The target is a cupredoxin family copper-binding protein from Alphaproteobacteria.

Target sequence: MVTVASVTRAAAPPAAAAVRIDNFTFKDPVVTVKPGTTVTWTNGDDIPHTVVSKDGAFKSKVLDTGDRFSFTFAKPGKFGYYCSLHPHMTGTIIVRA

Starting nanobody, numbered sequentially along the chain: EVQLLESGGGEVQPGGSLRLSCAASGFTFDDFNMSWYRQAPGKQREWVSVIVPDGITEYAESVKGRFTISRDNAKNTLYLQMSSLRAEDTAVYYCAKDGFDERGIRKKGNNYWGQGTLVTVKP

Backbone model:
Amino acid sequence: MVTVASVTRAAAPPAAAAVRIDNFTFKDPVVTVKPGTTVTWTNGDDIPHTVVSKDGAFKSKVLDTGDRFSFTFAKPGKFGYYCSLHPHMTGTIIVRA
Amino acid sequence: EVQLLESGGGEVQPGGSLRLSCAASGFTFDDFNMSWYRQAPGKQREWVSVIVPDGITEYAESVKGRFTISRDNAKNTLYLQMSSLRAEDTAVYYCAKDGFDERGIRKKGNNYWGQGTLVTVKP
Repeated sequence: MVTVASVTRAAAPPAAAAVRIDNFTFKDPVVTVKPGTTVTWTNGDDIPHTVVSKDGAFKSKVLDTGDRFSFTFAKPGKFGYYCSLHPHMTGTIIVRA
Repeated sequence: EVQLLESGGGEVQPGGSLRLSCAASGFTFDDFNMSWYRQAPGKQREWVSVIVPDGITEYAESVKGRFTISRDNAKNTLYLQMSSLRAEDTAVYYCAKDGFDERGIRKKGNNYWGQGTLVTVKP
């Protein structure tokens, strides 16, 4: 007799990823996530930073040390962003299934 | 050598005003973001305001509408005009230079700091 375990899908925890800001750099400057993932940036510098998308989809307030900003990426795509106080600080979120 | 010297602190009644100054030397002042920070007794130093070289300003939510940051590039001086002062504004205020050099090259080691000037708001 073959017993087949029933797979009941409980609600999955929300998908999440983290980006640390350290030494004027988004750590993991390129991050790939699935649609529906919430990405949280945390400022680890003793200097203020921002997280601002190049396409206008998101803009954080100024993040002091330890402050966080989150954004949920619903659609596939490539989303470049930067710190508006340090424009050479850049990163990319790649969203694909 | 970067030097930052804060002045203008003092004792003030609630609702009062003070203007802080920061004399800067040892770098091309015009090229850098400049910031004010504060540290209340027993608390972590917190960011208050920043002004970028082209004049864009940002403020912590706790001071927005009450504090104004400005700079005089001809005098190498940073200012913080504080008004509608409250007891929670009591702190040592620090001037800070951004650690990013004028060529946009990142430097580990972050901000340069002054020695601070004390602001006391008495009830």

All structures are predicted, and every binding outcome is computed from them rather than measured.

The first variant, Asp98Asn/Phe100Tyr, changes CDR3 of the starting nanobody, which is the initial reference and has no reliable pose from which to read contacts. Binding to the target drops, per the model. The variant cannot be placed reliably either, so neither the lost charge nor the added hydroxyl can be singled out.

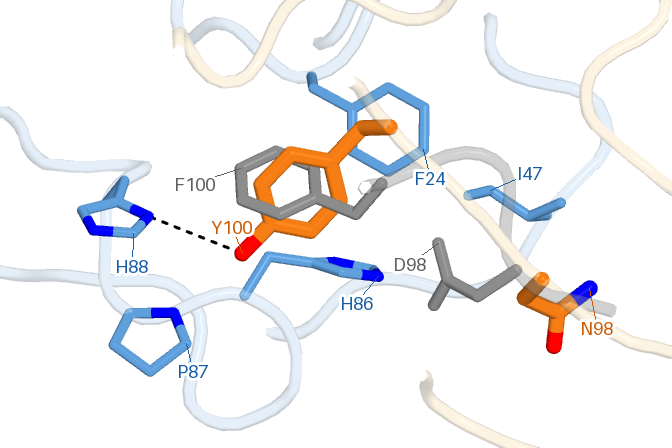
Asp98Asn/Phe100Tyr, with old side chains in gray, new ones in orange, and target Phe24, Ile47, His86, Pro87 and His88 in blue. Only one of the repeated predictions is pictured each time, with dashes for its possible hydrogen bonds; the text goes by what most predictions agree on, which may be fewer bonds.

Asn33Phe replaces a small CDR1 amide, its partners undefined, with an aromatic ring. Predicted binding goes down. The pose stays uncertain and offers no explanation.

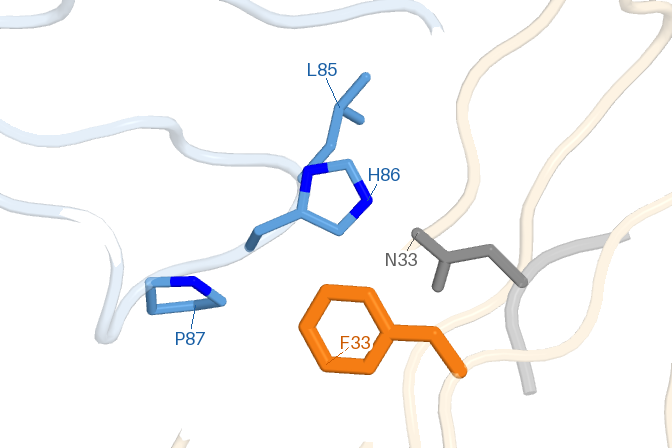
Asn33Phe with target Leu85, His86 and Pro87.

Asp98Phe trades the CDR3 carboxylate, also without assigned contacts, for a bulky hydrophobe. Predicted affinity is flagged as lower. No dependable pose emerges, but this single swap suggests that the position prefers something small or polar.

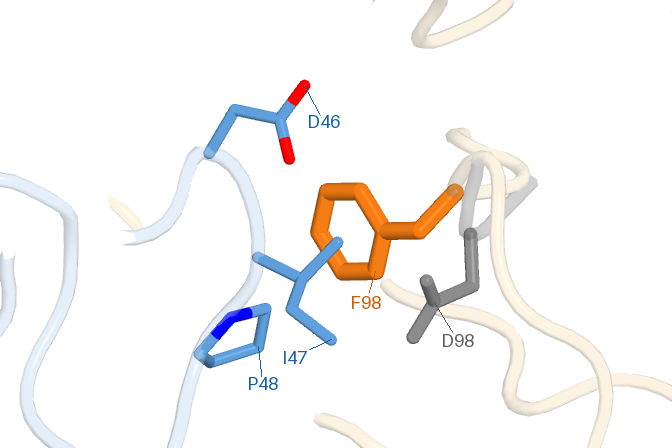
Asp98Phe with target Asp46, Ile47 and Pro48, the old binder laid onto the new pose.

Arg106Ile/Asn111Phe makes two polar CDR3 residues with unknown partners hydrophobic. This binder is predicted to engage the target less tightly than the reference does. Its placement is unresolved, as is the role of each swap.

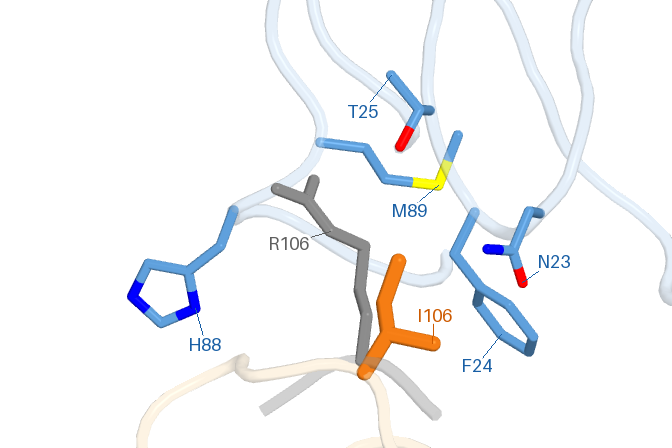
Arg106Ile with target Asn23, Phe24, Thr25, His88 and Met89.

Gly99Ser/Arg106Lys adds a small side chain and exchanges one positive residue for another, at CDR3 sites with no established contacts. Modelled binding holds about steady, and the reference stays. Neither new residue touches the target consistently, which may be why little changes.

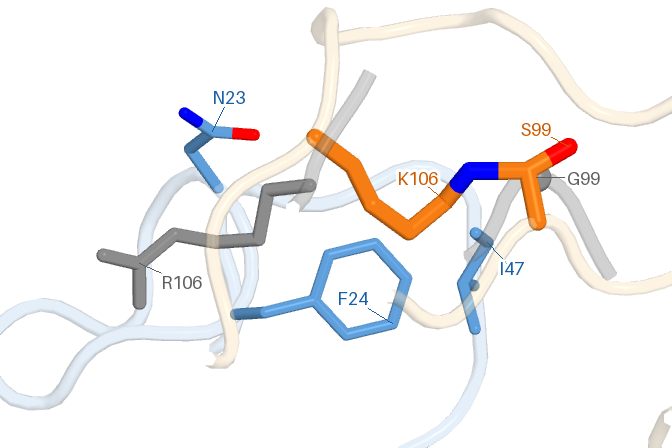
Gly99Ser/Arg106Lys with target Asn23, Phe24 and Ile47, the old binder laid onto the new pose.

Asn33Ile/Val52Thr removes a polar group from CDR1 and adds one to CDR2, again where the old contacts are unknown. Predicted binding goes down. Without a trustworthy pose, the cause remains open.

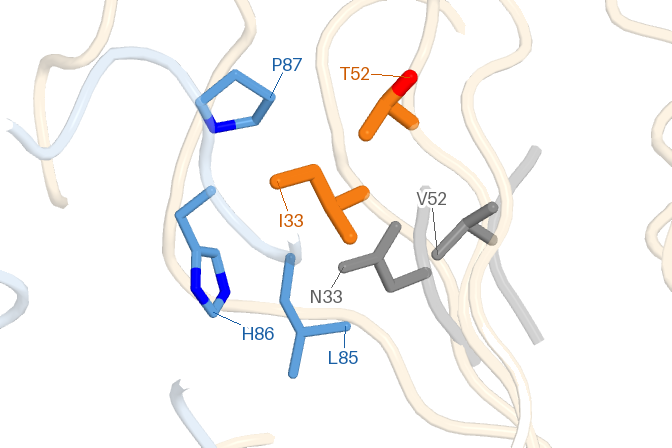
Asn33Ile/Val52Thr with target Leu85, His86 and Pro87.

Asn33Ile/Asn110Tyr pairs the same CDR1 swap with a ring in CDR3, and neither asparagine has defined partners. Computed affinity is lower. The pose remains unclear, though every variant with a hydrophobe at binder position 33 loses ground, suggesting that the amide is useful.

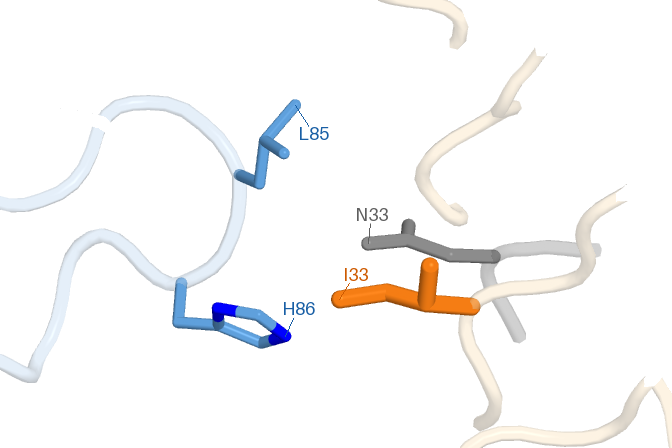
Asn33Ile with target Leu85 and His86.

Val50Pro/Asn111Glu puts proline in CDR2 and an acid in CDR3, replacing residues whose contacts cannot be assigned. The binder is expected to hold the target less tightly than the reference does. Proline could distort the local strand, but there is no reliable pose to support that inference.

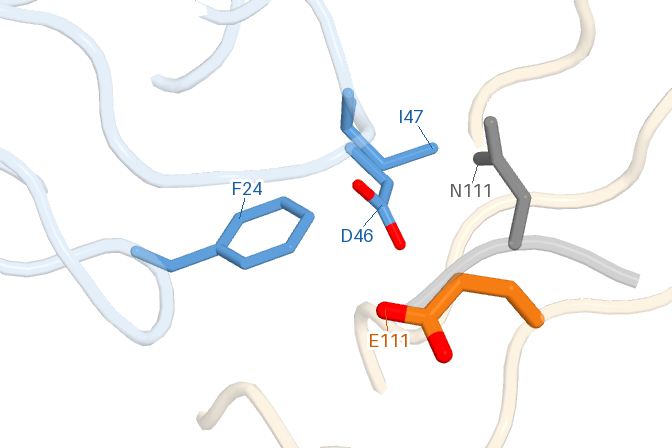
Asn111Glu with target Phe24, Asp46 and Ile47.

Asn111Leu replaces that same CDR3 amide with a hydrocarbon of similar size. Binding is roughly unchanged, per the model. The variant still lacks a convincing pose, and the starting nanobody remains the reference.

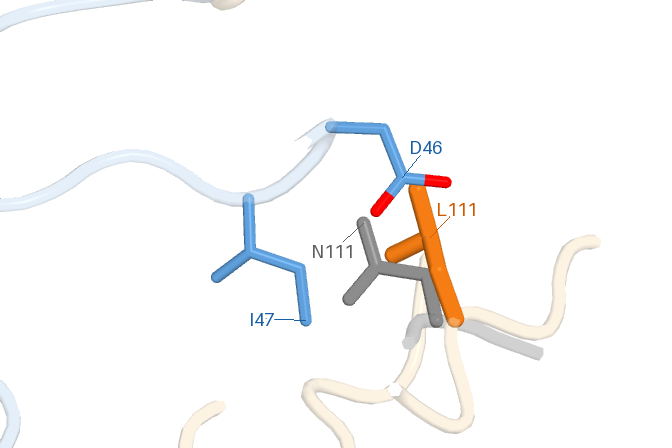
Asn111Leu with target Asp46 and Ile47.

Phe100Trp/Ile105Gly enlarges one CDR3 side chain and removes another, neither with known partners. Predicted binding goes up sharply, and this variant becomes the reference. The binder now has a defined pose, with Trp100 lying against target Phe24, His86, His88 and Met89, while Gly105 makes no lasting contact. The broad indole plausibly suits this patch of rings and methionine, and glycine may let the loop settle, but the two contributions are not separated.

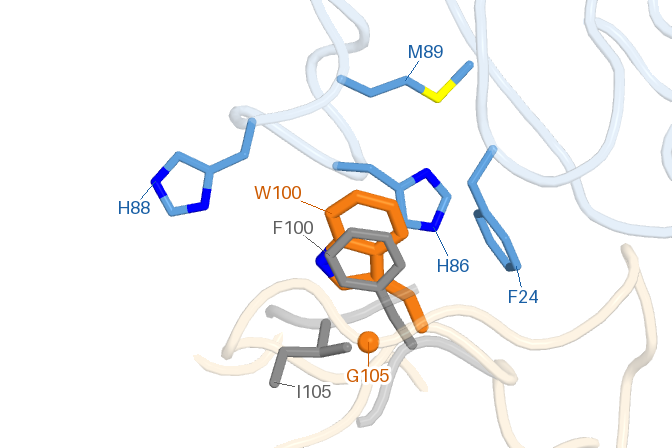
Phe100Trp/Ile105Gly with target Phe24, His86, His88 and Met89.

Asp98Phe/Lys107His changes two CDR3 residues. In the reference, Asp98 rests against and hydrogen-bonds to target His86, while Lys107 only grazes target Asn23 and Phe24. Predicted affinity is flagged as far lower. The pose becomes uncertain again. Losing the histidine bond is a plausible cause, in keeping with Asp98Phe alone, although His107 may contribute.

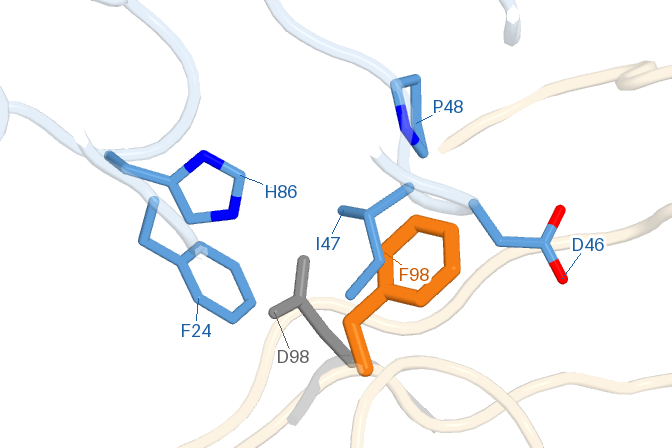
Asp98Phe with target Phe24, Asp46, Ile47, Pro48 and His86, the variant laid onto the earlier design's pose.

Gly104Ser gives a side chain to a CDR3 residue with no persistent target contact. The binder bearing it is predicted to engage more tightly than the reference, and the swap is carried forward. Ser104 has no steady partner either, so contacts do not explain the gain. Serine may help by limiting the loop's flexibility.

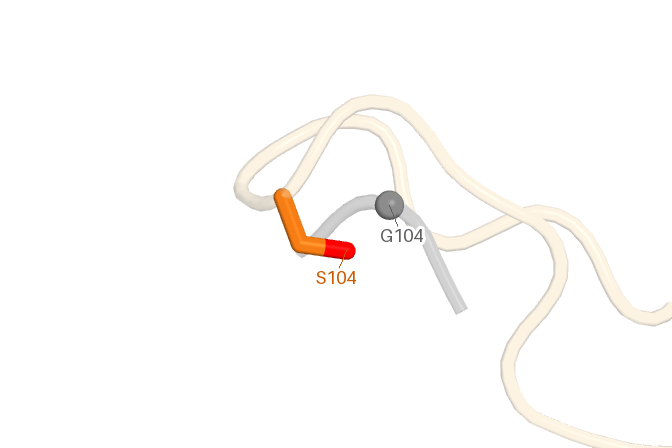
Gly104Ser, with no target residue close enough to be drawn.

Asn111Leu returns in a setting where Asn111 sits against target Phe24 and Ile47 and hydrogen-bonds to target Asp46. Binding drops steeply, per the model. Leu111 touches target Asp46 and Ile47, but the hydrogen bond is gone, and the binder's framework Trp113 loses its packing against both. A hydrocarbon is probably a poor partner for the carboxylate. The same swap may have been neutral earlier because there was no settled interface to disrupt.

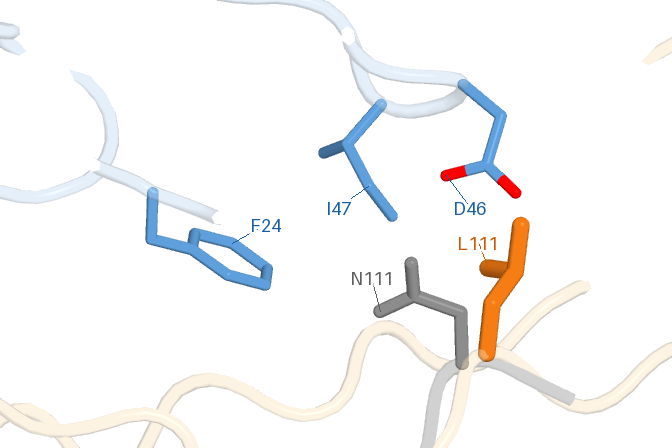
Asn111Leu with target Phe24, Asp46 and Ile47.

Trp100Tyr shrinks the ring system that covers target Phe24, His86, His88 and Met89. Predicted binding goes down. Tyr100 contacts target Phe24, His86 and Pro87 and hydrogen-bonds to the side chain and backbone of target His88. It no longer reaches target Met89, and binder Glu102 loses its hold on target Pro87 and His88. The new bonds apparently do not make up for the indole's coverage.

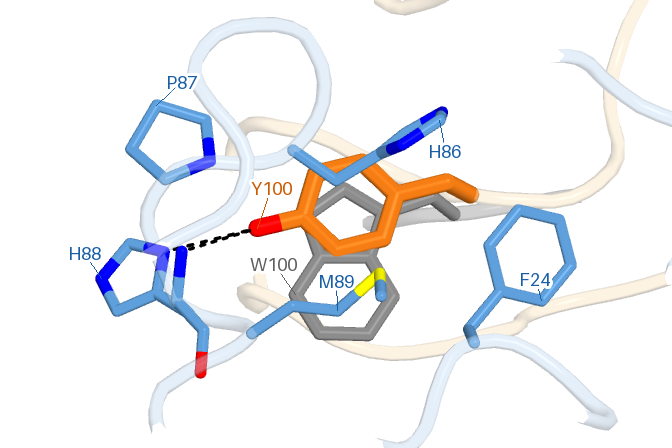
Trp100Tyr with target Phe24, His86, Pro87, His88 and Met89.

Glu102Ser/Lys107Arg alters two contacting CDR3 residues. Glu102 lies against target Pro87 and His88, with hydrogen bonds to the latter, while Lys107 now hydrogen-bonds to target Asn23 and leans on target Phe24. Computed affinity is higher, making this the new reference. Ser102 has no stable contact, and Arg107 keeps lysine's partners. The flat guanidinium may suit the amide and ring better, though neither swap is tested alone. The Glu102 contacts appear dispensable in this setting.

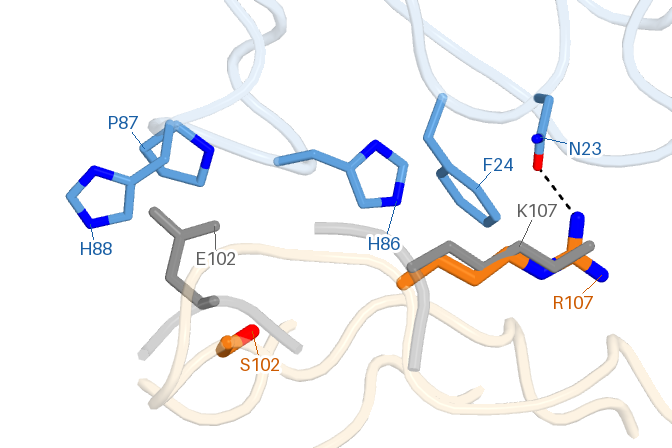
Glu102Ser/Lys107Arg with target Asn23, Phe24, His86, Pro87 and His88.

Ser102Ala/Arg107Tyr changes a serine with no regular partner and the arginine that engages target Asn23 and Phe24. This binder is predicted to hold the target far less tightly than the reference does. Ala102 likewise has no regular partner, and Tyr107 retains target Phe24 but loses the bond to Asn23. That loss, or the missing positive charge, is the likelier cause, although an effect of alanine on the loop cannot be excluded.

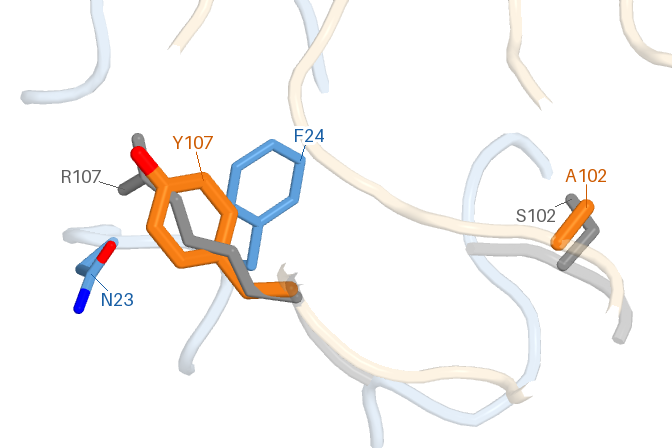
Ser102Ala/Arg107Tyr with target Asn23 and Phe24.

Trp100Tyr/Arg107Pro replaces both the indole on target Phe24, His86, His88 and Met89 and the arginine on target Asn23 and Phe24. Modelled binding drops. Tyr100 again bonds to target His88 and picks up Pro87 while giving up Met89, and Pro107 touches only target Phe24. Tyrosine is already unfavorable alone, so the cost of proline and the missing Asn23 bond is unclear.

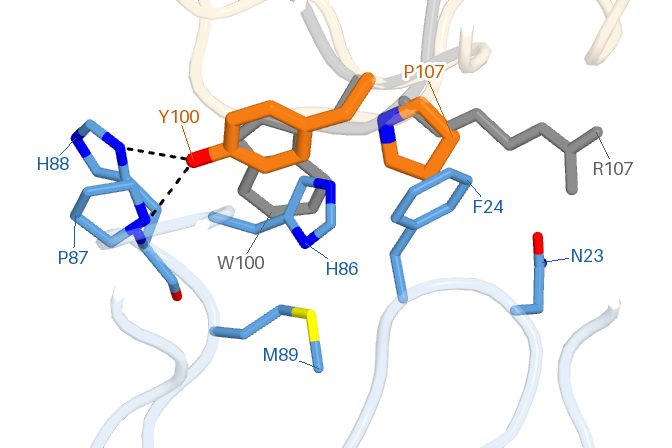
Trp100Tyr/Arg107Pro with target Asn23, Phe24, His86, Pro87, His88 and Met89.

Asp98Tyr/Ser102Met enlarges two CDR3 side chains. Asp98 sits against target Phe24 and Ile47 and hydrogen-bonds to target His86, while Ser102 lacks a consistent contact. Predicted binding goes down sharply. The pose shifts, placing Tyr98 on target Ile47 and Pro48, and Met102 on target Phe24 and His86. Binder Asn33 and Glu58 gain packing against target Ile47 and Leu85 respectively, and Arg107 forms a salt bridge with target Asp46. However, hydrogen bonds disappear between binder Asn33 and the target Leu85 backbone, binder Tyr37 and the target Asp46 backbone, and the binder Trp47 backbone and target Asp64. The added bulk probably forces a poorer fit that the new contacts cannot repay.

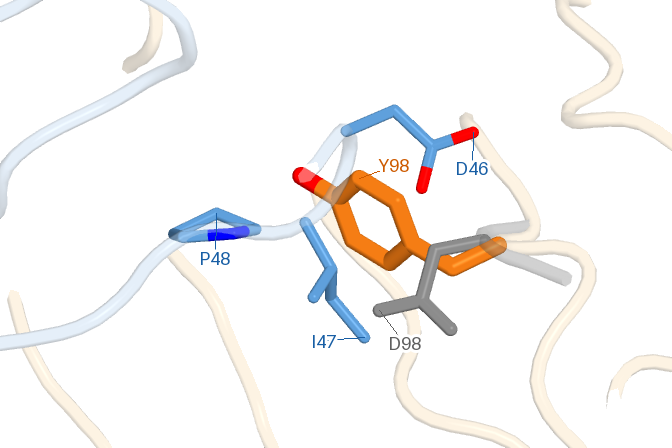
Asp98Tyr with target Asp46, Ile47 and Pro48, the old binder laid onto the new pose.

The best design overall carries Phe100Trp/Glu102Ser/Gly104Ser/Ile105Gly/Lys107Arg. It is predicted to bind far better than the start, with a confidently modelled interface.

Final sequence: EVQLLESGGGEVQPGGSLRLSCAASGFTFDDFNMSWYRQAPGKQREWVSVIVPDGITEYAESVKGRFTISRDNAKNTLYLQMSSLRAEDTAVYYCAKDGWDSRSGRRKGNNYWGQGTLVTVKP

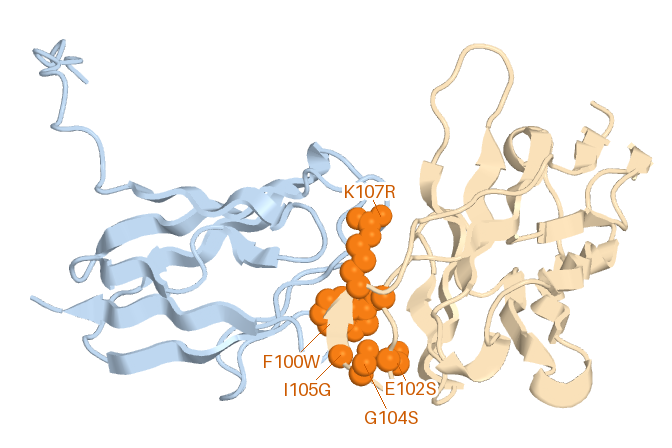
The whole final complex, with the target pale blue, the binder pale orange, and side chains that differ from the start as orange spheres.

The predictions favor a binder whose CDR3 combines a broad aromatic residue with well-placed polar groups. Tryptophan at position 100 covers target Phe24, His86, His88 and Met89, and outperforms tyrosine. Position 98 favors a compact aspartate that bonds to target His86, and position 111 an amide that bonds to target Asp46 beside Ile47. At position 107, a long, positive hydrogen-bond donor such as arginine reaches target Asn23 while resting on Phe24. Small residues serve at 102, 104 and 105 without steady contact, though only serine at 104 shows its benefit in isolation.

Outside CDR3, binder Asn33 bonds to target His86 and the Leu85 backbone, Val50 and Val52 meet target Leu85, and Glu58 lies against target Val62. The framework also takes part, though it is never varied: Tyr37 bonds to the target Asp46 backbone, Trp47 covers target Pro48, Val62 and Asp64, and Trp113 covers target Asp46 and Ile47. The predictions argue against aromatic rings at binder position 98, hydrophobes in place of Asn33 or Asn111, and, on evidence from paired swaps only, tyrosine or proline at 107.